This site posed a problem of mixed chemistry: a binder had to cover exposed hydrophobic side chains on a mostly helical surface while accommodating the acidic and basic groups among them. The target was an archaeal inosine-5-monophosphate dehydrogenase sequence, possibly a single domain. All structures and outcomes here were predicted by a model, not measured in experiments.

Target sequence: MDKVSKIMSKKVKTVSKDDIAVTAAKTMLNKNVSCVVVVDRGIVEGIVTERDLAVKILSHKNRASDVKVEDIMTSPVFTLSPDKDVYYCSEIMRKNGIKKLPIVRGKRLVGIVTQTDILDYFRDQRKKFVLKHLSREHRKSYPVV

Starting 70-residue minibinder: MDVEEYIKEQVKNMTDEQIEQFLRNMLNDPDFMKNLLKKAGDEPDPEEMEELREKLLKLLFREVKKIKEE

Predicted complex (target, then binder):
Amino acid sequence: MDKVSKIMSKKVKTVSKDDIAVTAAKTMLNKNVSCVVVVDRGIVEGIVTERDLAVKILSHKNRASDVKVEDIMTSPVFTLSPDKDVYYCSEIMRKNGIKKLPIVRGKRLVGIVTQTDILDYFRDQRKKFVLKHLSREHRKSYPVV
Amino acid sequence: MDVEEYIKEQVKNMTDEQIEQFLRNMLNDPDFMKNLLKKAGDEPDPEEMEELREKLLKLLFREVKKIKEE
Repeated sequence: MDKVSKIMSKKVKTVSKDDIAVTAAKTMLNKNVSCVVVVDRGIVEGIVTERDLAVKILSHKNRASDVKVEDIMTSPVFTLSPDKDVYYCSEIMRKNGIKKLPIVRGKRLVGIVTQTDILDYFRDQRKKFVLKHLSREHRKSYPVV
Repeated sequence: MDVEEYIKEQVKNMTDEQIEQFLRNMLNDPDFMKNLLKKAGDEPDPEEMEELREKLLKLLFREVKKIKEE
């Protein structure tokens, strides 16, 4: 079974929970990433997504320019080792309603897995199975995209 | 009503052009931007401010469109 490390995104940016929310926005916009992991004293505390920011900015009509990352982040979050298999990861995410899962080795953040990554992985596995069995039984042209 | 449901209700009858103009008007309000950036440290110069507005507009438009279509 393939490991989480095979499918995870290694381009993960971080912010402190004590940073203001605009810092997270600048990080995501300048680094072209769709989320940032929130870390405090080496420990993953939460996650901020583009949607979290958009909702906060749109709700910031006339208030609180000093909103901290911890006030808008999704928290608490589960983490998982990159050495776990993708099926185990998928079950943890499904069971706990997780769409974005930080991947840690020990306490070190090494990546992130999304629900889309999981769905794409299993779709690709199913496609490989179909193509392998189609080639074995009878050959026909099949679009592969 | 949570904020996403409020946003969806506000934009459900808007065209893309109307959504974009609404967001531009909000981001061009100097009091809104000043209050948004007040705690970010150094205030941007005019060119940095305009670049930030354009980046925020793209992010907000994309996410509002997602919220509207869900």

Mutations refer to the binder. Each variant was built on and compared with the best design so far, called the template.

## Variant 1

Judged against the template, p.Met26Leu, p.Leu56Ile, p.Leu59Tyr and p.Arg62Gly conferred greatly diminished predicted binding. No reliable pose emerged. Binder Leu56 had rested on target Leu29, and binder Leu59 on target Glu50 and Ala54. Glycine removed a salt bridge to target Glu50 and may also have loosened the binder's fourth helix.

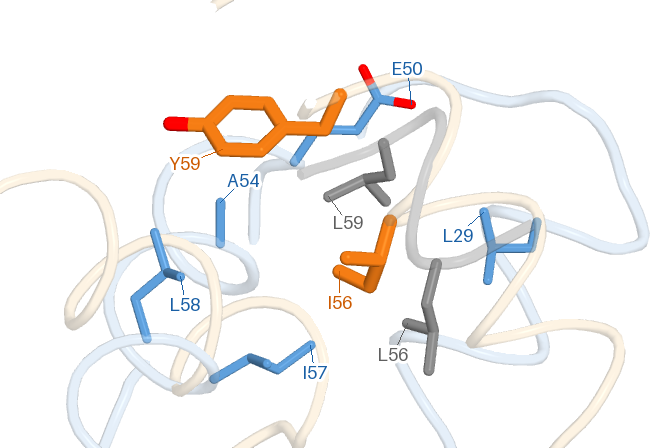
Mutations p.Leu59Tyr and p.Leu56Ile are overlaid on the template's pose near target Leu29, Glu50 and Ala54, with old side chains gray, new ones orange and target residues blue. Each close-up shows one of several predicted models, with close polar atoms joined by dashes; the text follows the consensus of the predictions, so the two can differ.

## Variant 2

For p.Glu4Lys with p.Ala40Val, the predicted verdict was strongly destabilizing for binding. The complex could not be modelled confidently. Binder Ala40 had only grazed the target, whereas binder Glu4 had paired with target Arg51, which a lysine would probably repel.

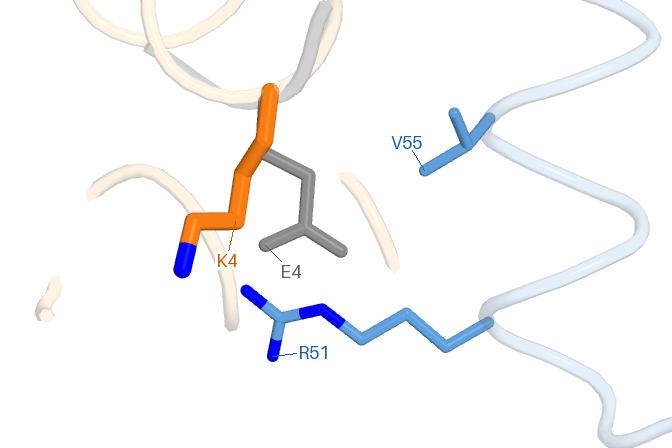
Mutation p.Glu4Lys is overlaid on the template's pose beside target Arg51 and Val55.

## Variant 3

The variant carrying p.Phe32Leu, p.Leu36Arg, p.Arg62Glu and p.Glu63Leu was predicted to be sharply affinity-lowering. It had no dependable pose. Binder Phe32 and Leu36 had both covered target Ile57, an unlikely partner for arginine, and binder Glu62 replaced attraction to target Glu50 with a like charge.

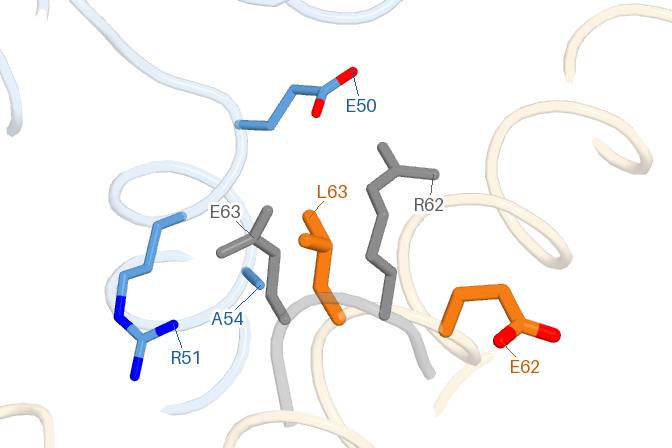
Mutations p.Glu63Leu and p.Arg62Glu are shown with target Glu50, Arg51 and Ala54.

## Variant 4

Predicted binding by the p.Glu4His, p.Lys38His, p.Leu52His and p.Leu60Ile variant trailed the template's by far. Its placement was uncertain. Histidines replaced both an acid paired with target Arg51 and a leucine lying on target Leu29. Isoleucine, branching nearer the backbone, may have fitted target Ala54 and Ile57 less well.

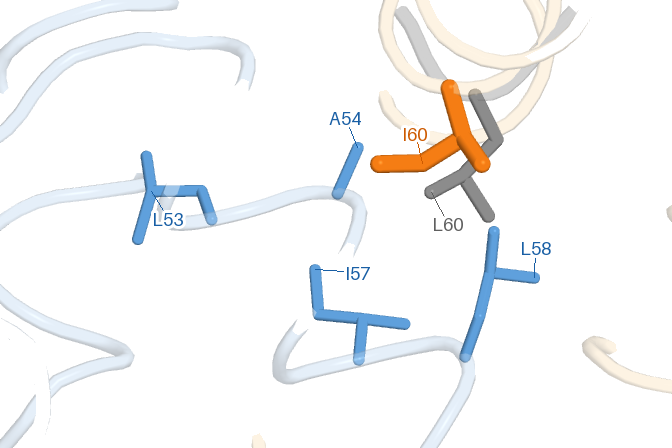
Mutation p.Leu60Ile is overlaid on the template's pose near target Ala54, Ile57 and Leu58.

## Variant 5

Against the template, p.Phe32Gln, p.Asn35His, p.Leu60Trp and p.Glu63Tyr conferred much weaker predicted binding. No convincing complex formed in the model. Glutamine withdrew hydrophobic cover from target Ile57, and two large rings may have crowded target Ala54, which binder Leu60 and Glu63 had both touched.

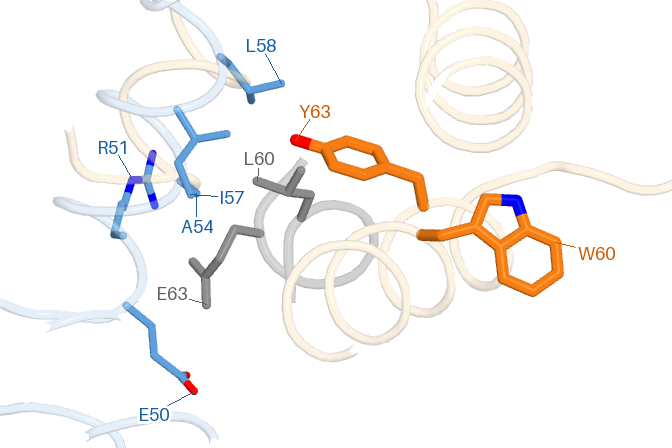
Mutations p.Leu60Trp and p.Glu63Tyr are overlaid on the template's pose near target Arg51, Ala54 and Ile57.

## Variant 6

The change comprised p.Leu23Met, p.Phe32Tyr, p.Arg62Pro and p.Glu63Leu, and was computed to destabilize binding severely. The pose was unresolved. Proline removed the bridge to target Glu50 and probably distorted the helix, outweighing any relief from losing binder Glu63 beside that same acid.

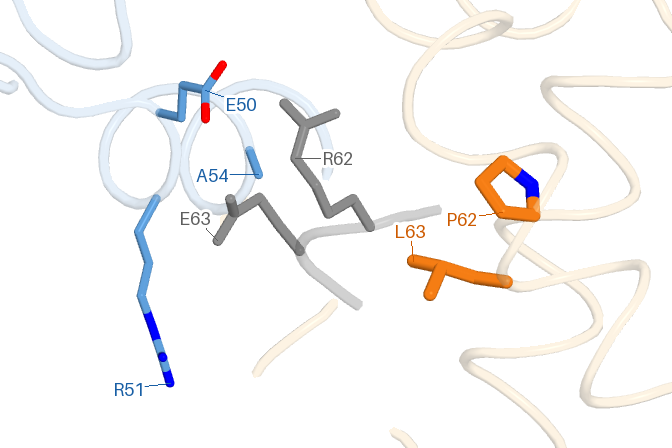
Mutations p.Glu63Leu and p.Arg62Pro are overlaid on the template's pose near target Glu50, Arg51 and Ala54.

## Variant 7

The p.Val3Asp and p.Leu52Phe variant was predicted to be affinity-enhancing, and became the template. Binder Asp3 kept valine's contacts with target Val55 and Ser59 and added a salt bridge to target Lys56. Binder Phe52 lay against target Lys26 rather than Leu29, and a ring can suit lysine's hydrocarbon stem. Binder Lys39 also gained a bridge to target Asp66. Either mutation could have supplied the benefit.

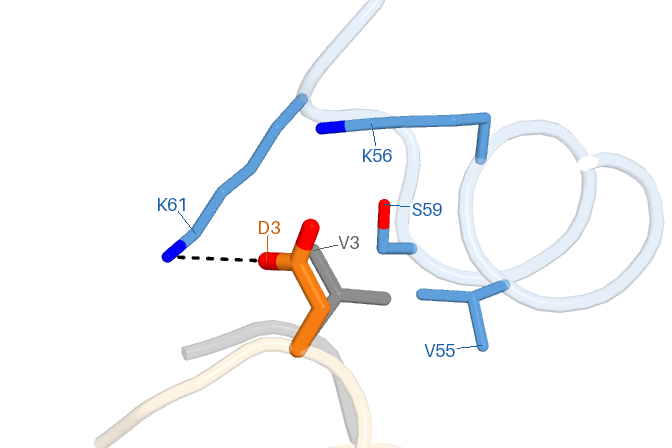
Mutation p.Val3Asp is shown with target Val55, Lys56 and Ser59.

## Variant 8

Predicted binding by the p.Met26Leu, p.Ala40Val, p.Leu59Val and p.Leu60Phe variant surpassed the template's, and all four mutations were carried forward. Binder Val40 reached target Val22 and Lys26, where alanine had contributed little. Binder Phe60 offered a broader surface to the same target residues, Ala54, Ile57 and Leu58. Binder Val59 kept target Glu50 but lost Leu29, and binder Leu26 only brushed target Leu58.

Leu26 and Val40 had appeared in binder variants 1 and 2, suggesting that their companion mutations caused those setbacks.

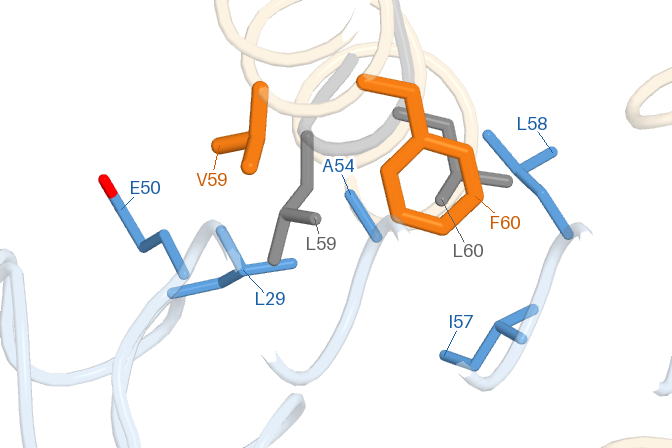
Mutations p.Leu60Phe and p.Leu59Val are shown with target Glu50, Ala54, Ile57 and Leu58.

## Variant 9

Judged against the template, p.Phe32Leu with p.Glu70Leu conferred markedly diminished predicted binding. Binder Phe32, by then resting on target Lys61, gave way to a leucine that scarcely reached target Ile57. Binder Leu70 could not keep the salt bridge to target Arg51, and binder Asn35 lost its backbone hydrogen bond to target Ser65.

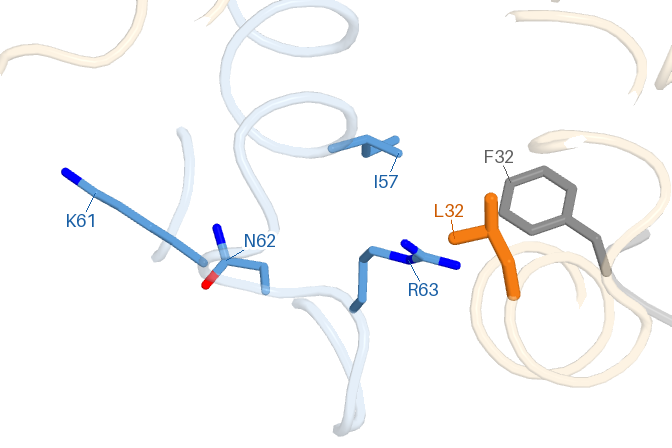
Mutation p.Phe32Leu is shown with target Ile57, Lys61 and Asn62.

## Variant 10

For p.Glu4Ile with p.Glu70Thr, the computed verdict was heavily destabilizing for binding. Binder Ile4 still touched target Val55, but binder Thr70 made no lasting contact, and both salt bridges to target Arg51 disappeared. Hydrophobic contact apparently could not replace that charge pairing.

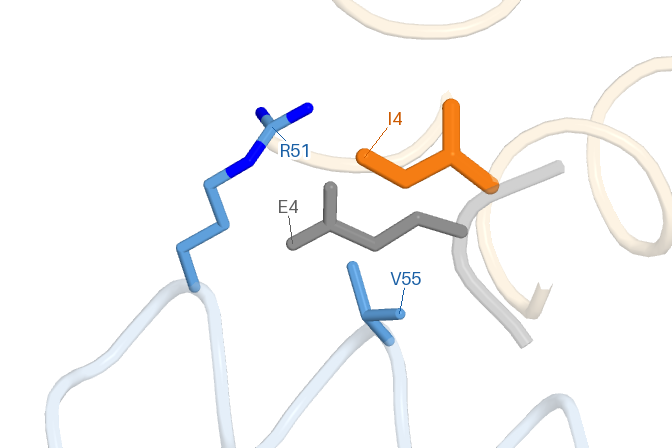
Mutation p.Glu4Ile is shown with target Arg51 and Val55.

## Variant 11

The variant with p.Phe32Leu, p.Leu37Asn, p.Leu56Phe and p.Ile67Leu was modelled as strongly affinity-lowering. The binder shifted, and its residue 32 moved from target Lys61 to Val22. Binder Phe56 added target Ala25 to its Leu29 contact, but links to target Ser65 and Asp66 were lost, which plausibly mattered more.

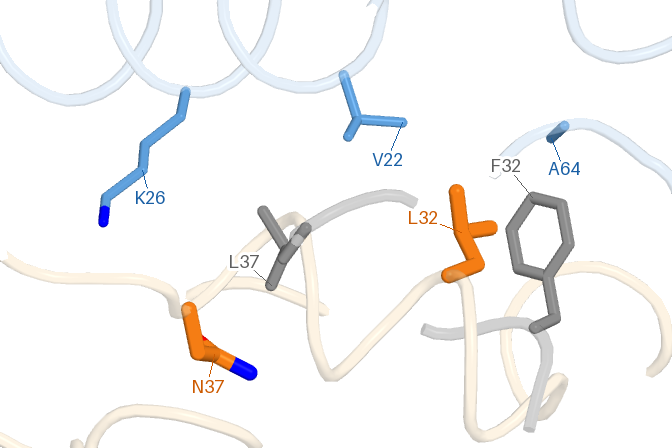
Mutations p.Phe32Leu and p.Leu37Asn are shown near target Val22, Lys26 and Ala64, with the template overlaid on the new pose.

## Variant 12

Predicted binding by the p.Leu26Ile, p.Leu36Ile, p.Leu37Asn and p.Leu56Gln variant fell far behind the template's. Binder Ile26 gained contact with target Leu58, while binder Ile36 kept target Val22 but lost Ile57. The pose moved again, giving up contacts with target Lys61 and Ser65. Both shifted variants carried binder Asn37, hinting that the leucine, despite little target contact, supported the binder's fold.

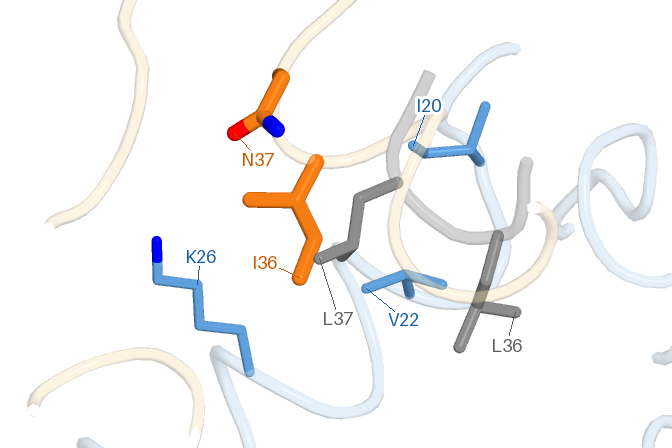
Mutations p.Leu36Ile and p.Leu37Asn are shown near target Ile20, Val22 and Lys26, with the template overlaid on the new pose.

## Variant 13

Relative to the template, p.Phe32Glu, p.Phe52Tyr, p.Lys66Ala and p.Glu70Arg conferred far poorer predicted binding. No trustworthy pose was found. Binder Glu32 replaced the ring on target Lys61 with a charge near hydrophobic target Ile57, while binder Arg70 would be expected to repel target Arg51.

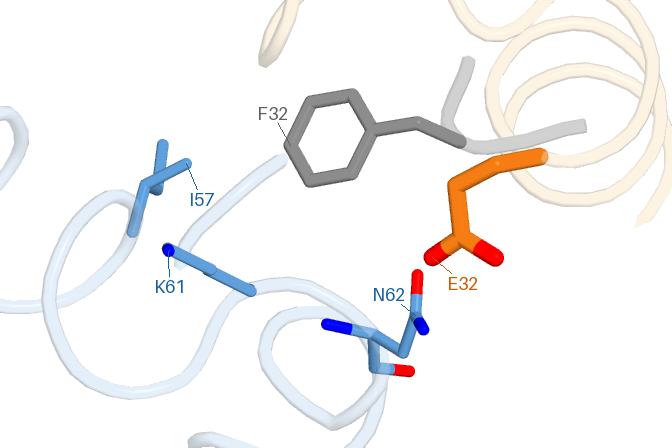
Mutation p.Phe32Glu is overlaid on the template's pose near target Ile57, Lys61 and Asn62.

## Variant 14

The change combined p.Asn35Ala, p.Lys38Arg, p.Lys39Met and p.Arg62Glu, and was predicted to be highly destabilizing for binding. The model could not place it confidently. The mutations removed the side chains that had hydrogen-bonded to the backbone of target Asn62 and formed salt bridges with target Asp66 and Glu50.

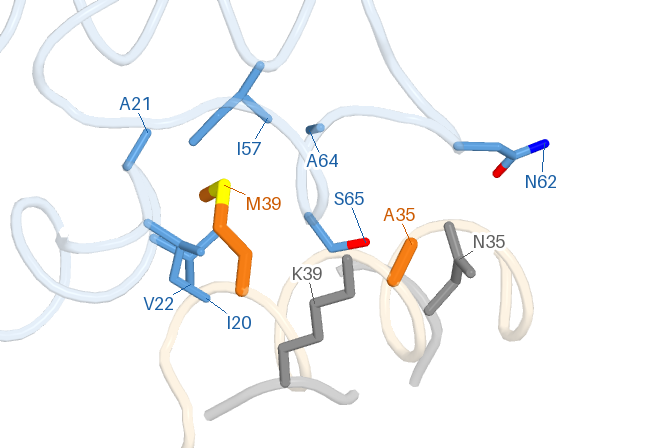
Mutations p.Lys39Met and p.Asn35Ala are overlaid on the template's pose near target Ile20, Asn62 and Ser65.

## Variant 15

The p.Ile7Leu, p.Phe32Trp, p.Asn35His and p.Lys55Thr variant was computed to be steeply affinity-lowering. Binder Leu7 added target Leu58, and binder Trp32 traded target Lys61 for Ile57 and Ala64. Hydrogen bonds to the backbone of target Asn62 and Leu29 vanished with binder Asn35 and Lys55, although binder His35 bonded to target Ser65. These exchanges did not clearly explain so large a drop.

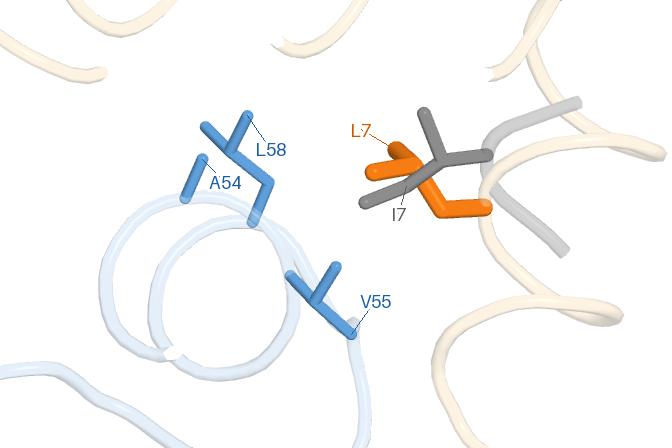
Mutation p.Ile7Leu is shown with target Ala54, Val55 and Leu58.

## Variant 16

Predicted binding by the p.Pro44Met, p.Met49Ile, p.Leu57Arg and p.Phe61Val variant exceeded the template's, and it became the new template. None of the old residues had made steady target contact. Among the new ones only binder Met44 did, laying its flexible chain against target Lys26. Binder Ile7, Lys39 and Phe52 gained target Leu58, Ile20 and Ala25, respectively, while binder Val40 lost target Val22. The other three mutations may have acted through the fold, so Met44 could not be credited alone.

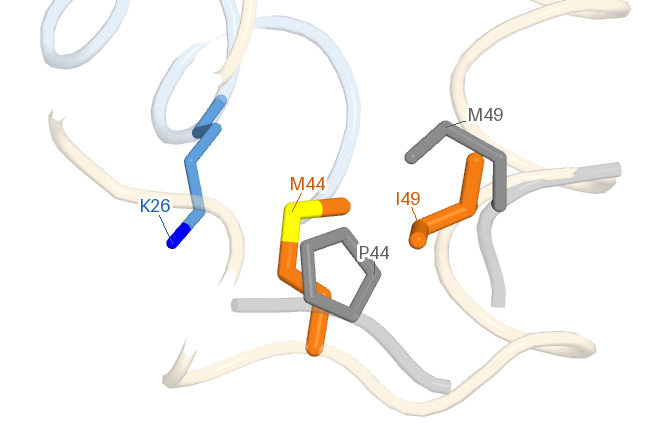
Mutations p.Pro44Met and p.Met49Ile are shown with target Lys26.

## Variant 17

Judged against the template, p.Ile7Phe, p.Val59Pro, p.Arg62Tyr and p.Glu63Lys conferred drastically diminished predicted binding. The pose was indeterminate. Proline probably disrupted the helix facing target Glu50, tyrosine removed the bridge to it, and binder Lys63 brought positive charge toward target Arg51.

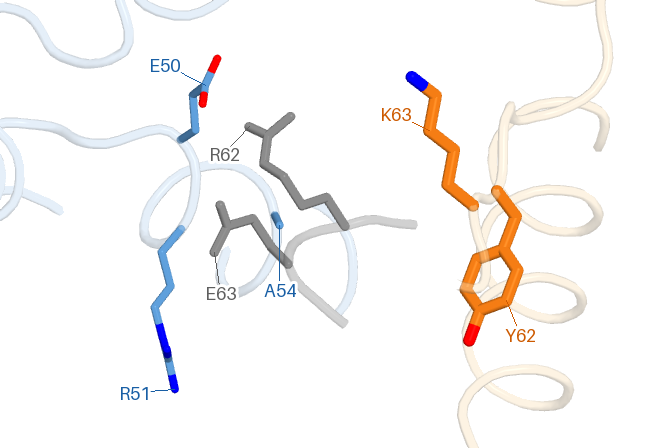
Mutations p.Glu63Lys and p.Arg62Tyr are overlaid on the template's pose near target Glu50, Arg51 and Ala54.

## What the target wanted

The best design was variant 16, which combined its own mutations with those of variants 7 and 8. It had a confidently modelled interface and far better predicted binding than the start.

Final sequence: MDDEEYIKEQVKNMTDEQIEQFLRNLLNDPDFMKNLLKKVGDEMDPEEIEEFREKLRKVFVREVKKIKEE

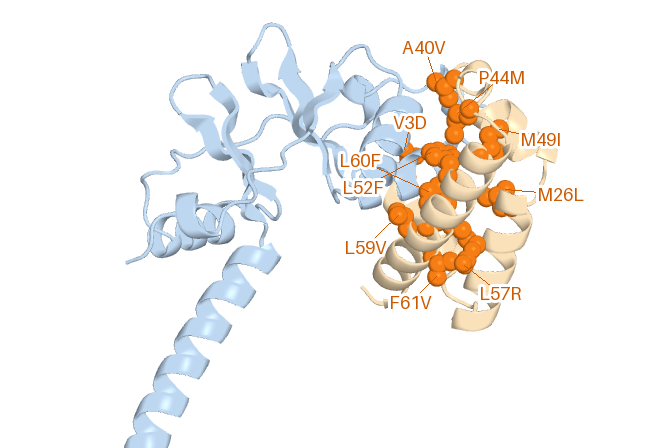
The final complex shows the target in pale blue and the binder in pale orange, with side chains that differ from the start as orange spheres.

The predictions favored hydrophobic cover ringed by matched charges. Binder Phe60 covered target Ala54, Ile57 and Leu58, helped at Leu58 by binder Ile7 and Leu23. Binder Phe52 and Leu56 covered target Leu29, while binder Val40, Met44 and Phe52 surrounded target Lys26. Acids suited binder positions 4 and 70, facing target Arg51, and position 3, facing target Lys56. Bases suited binder positions 62 and 39, facing target Glu50 and Asp66.

The predictions also favored keeping binder Phe32, Asn35 and Glu63, the last despite its proximity to target Glu50: every variant that replaced one fared much worse, though always alongside other mutations. They argued against removing or reversing the paired charges, putting polar groups in place of hydrophobic contacts, and placing proline or glycine in the binder's fourth helix.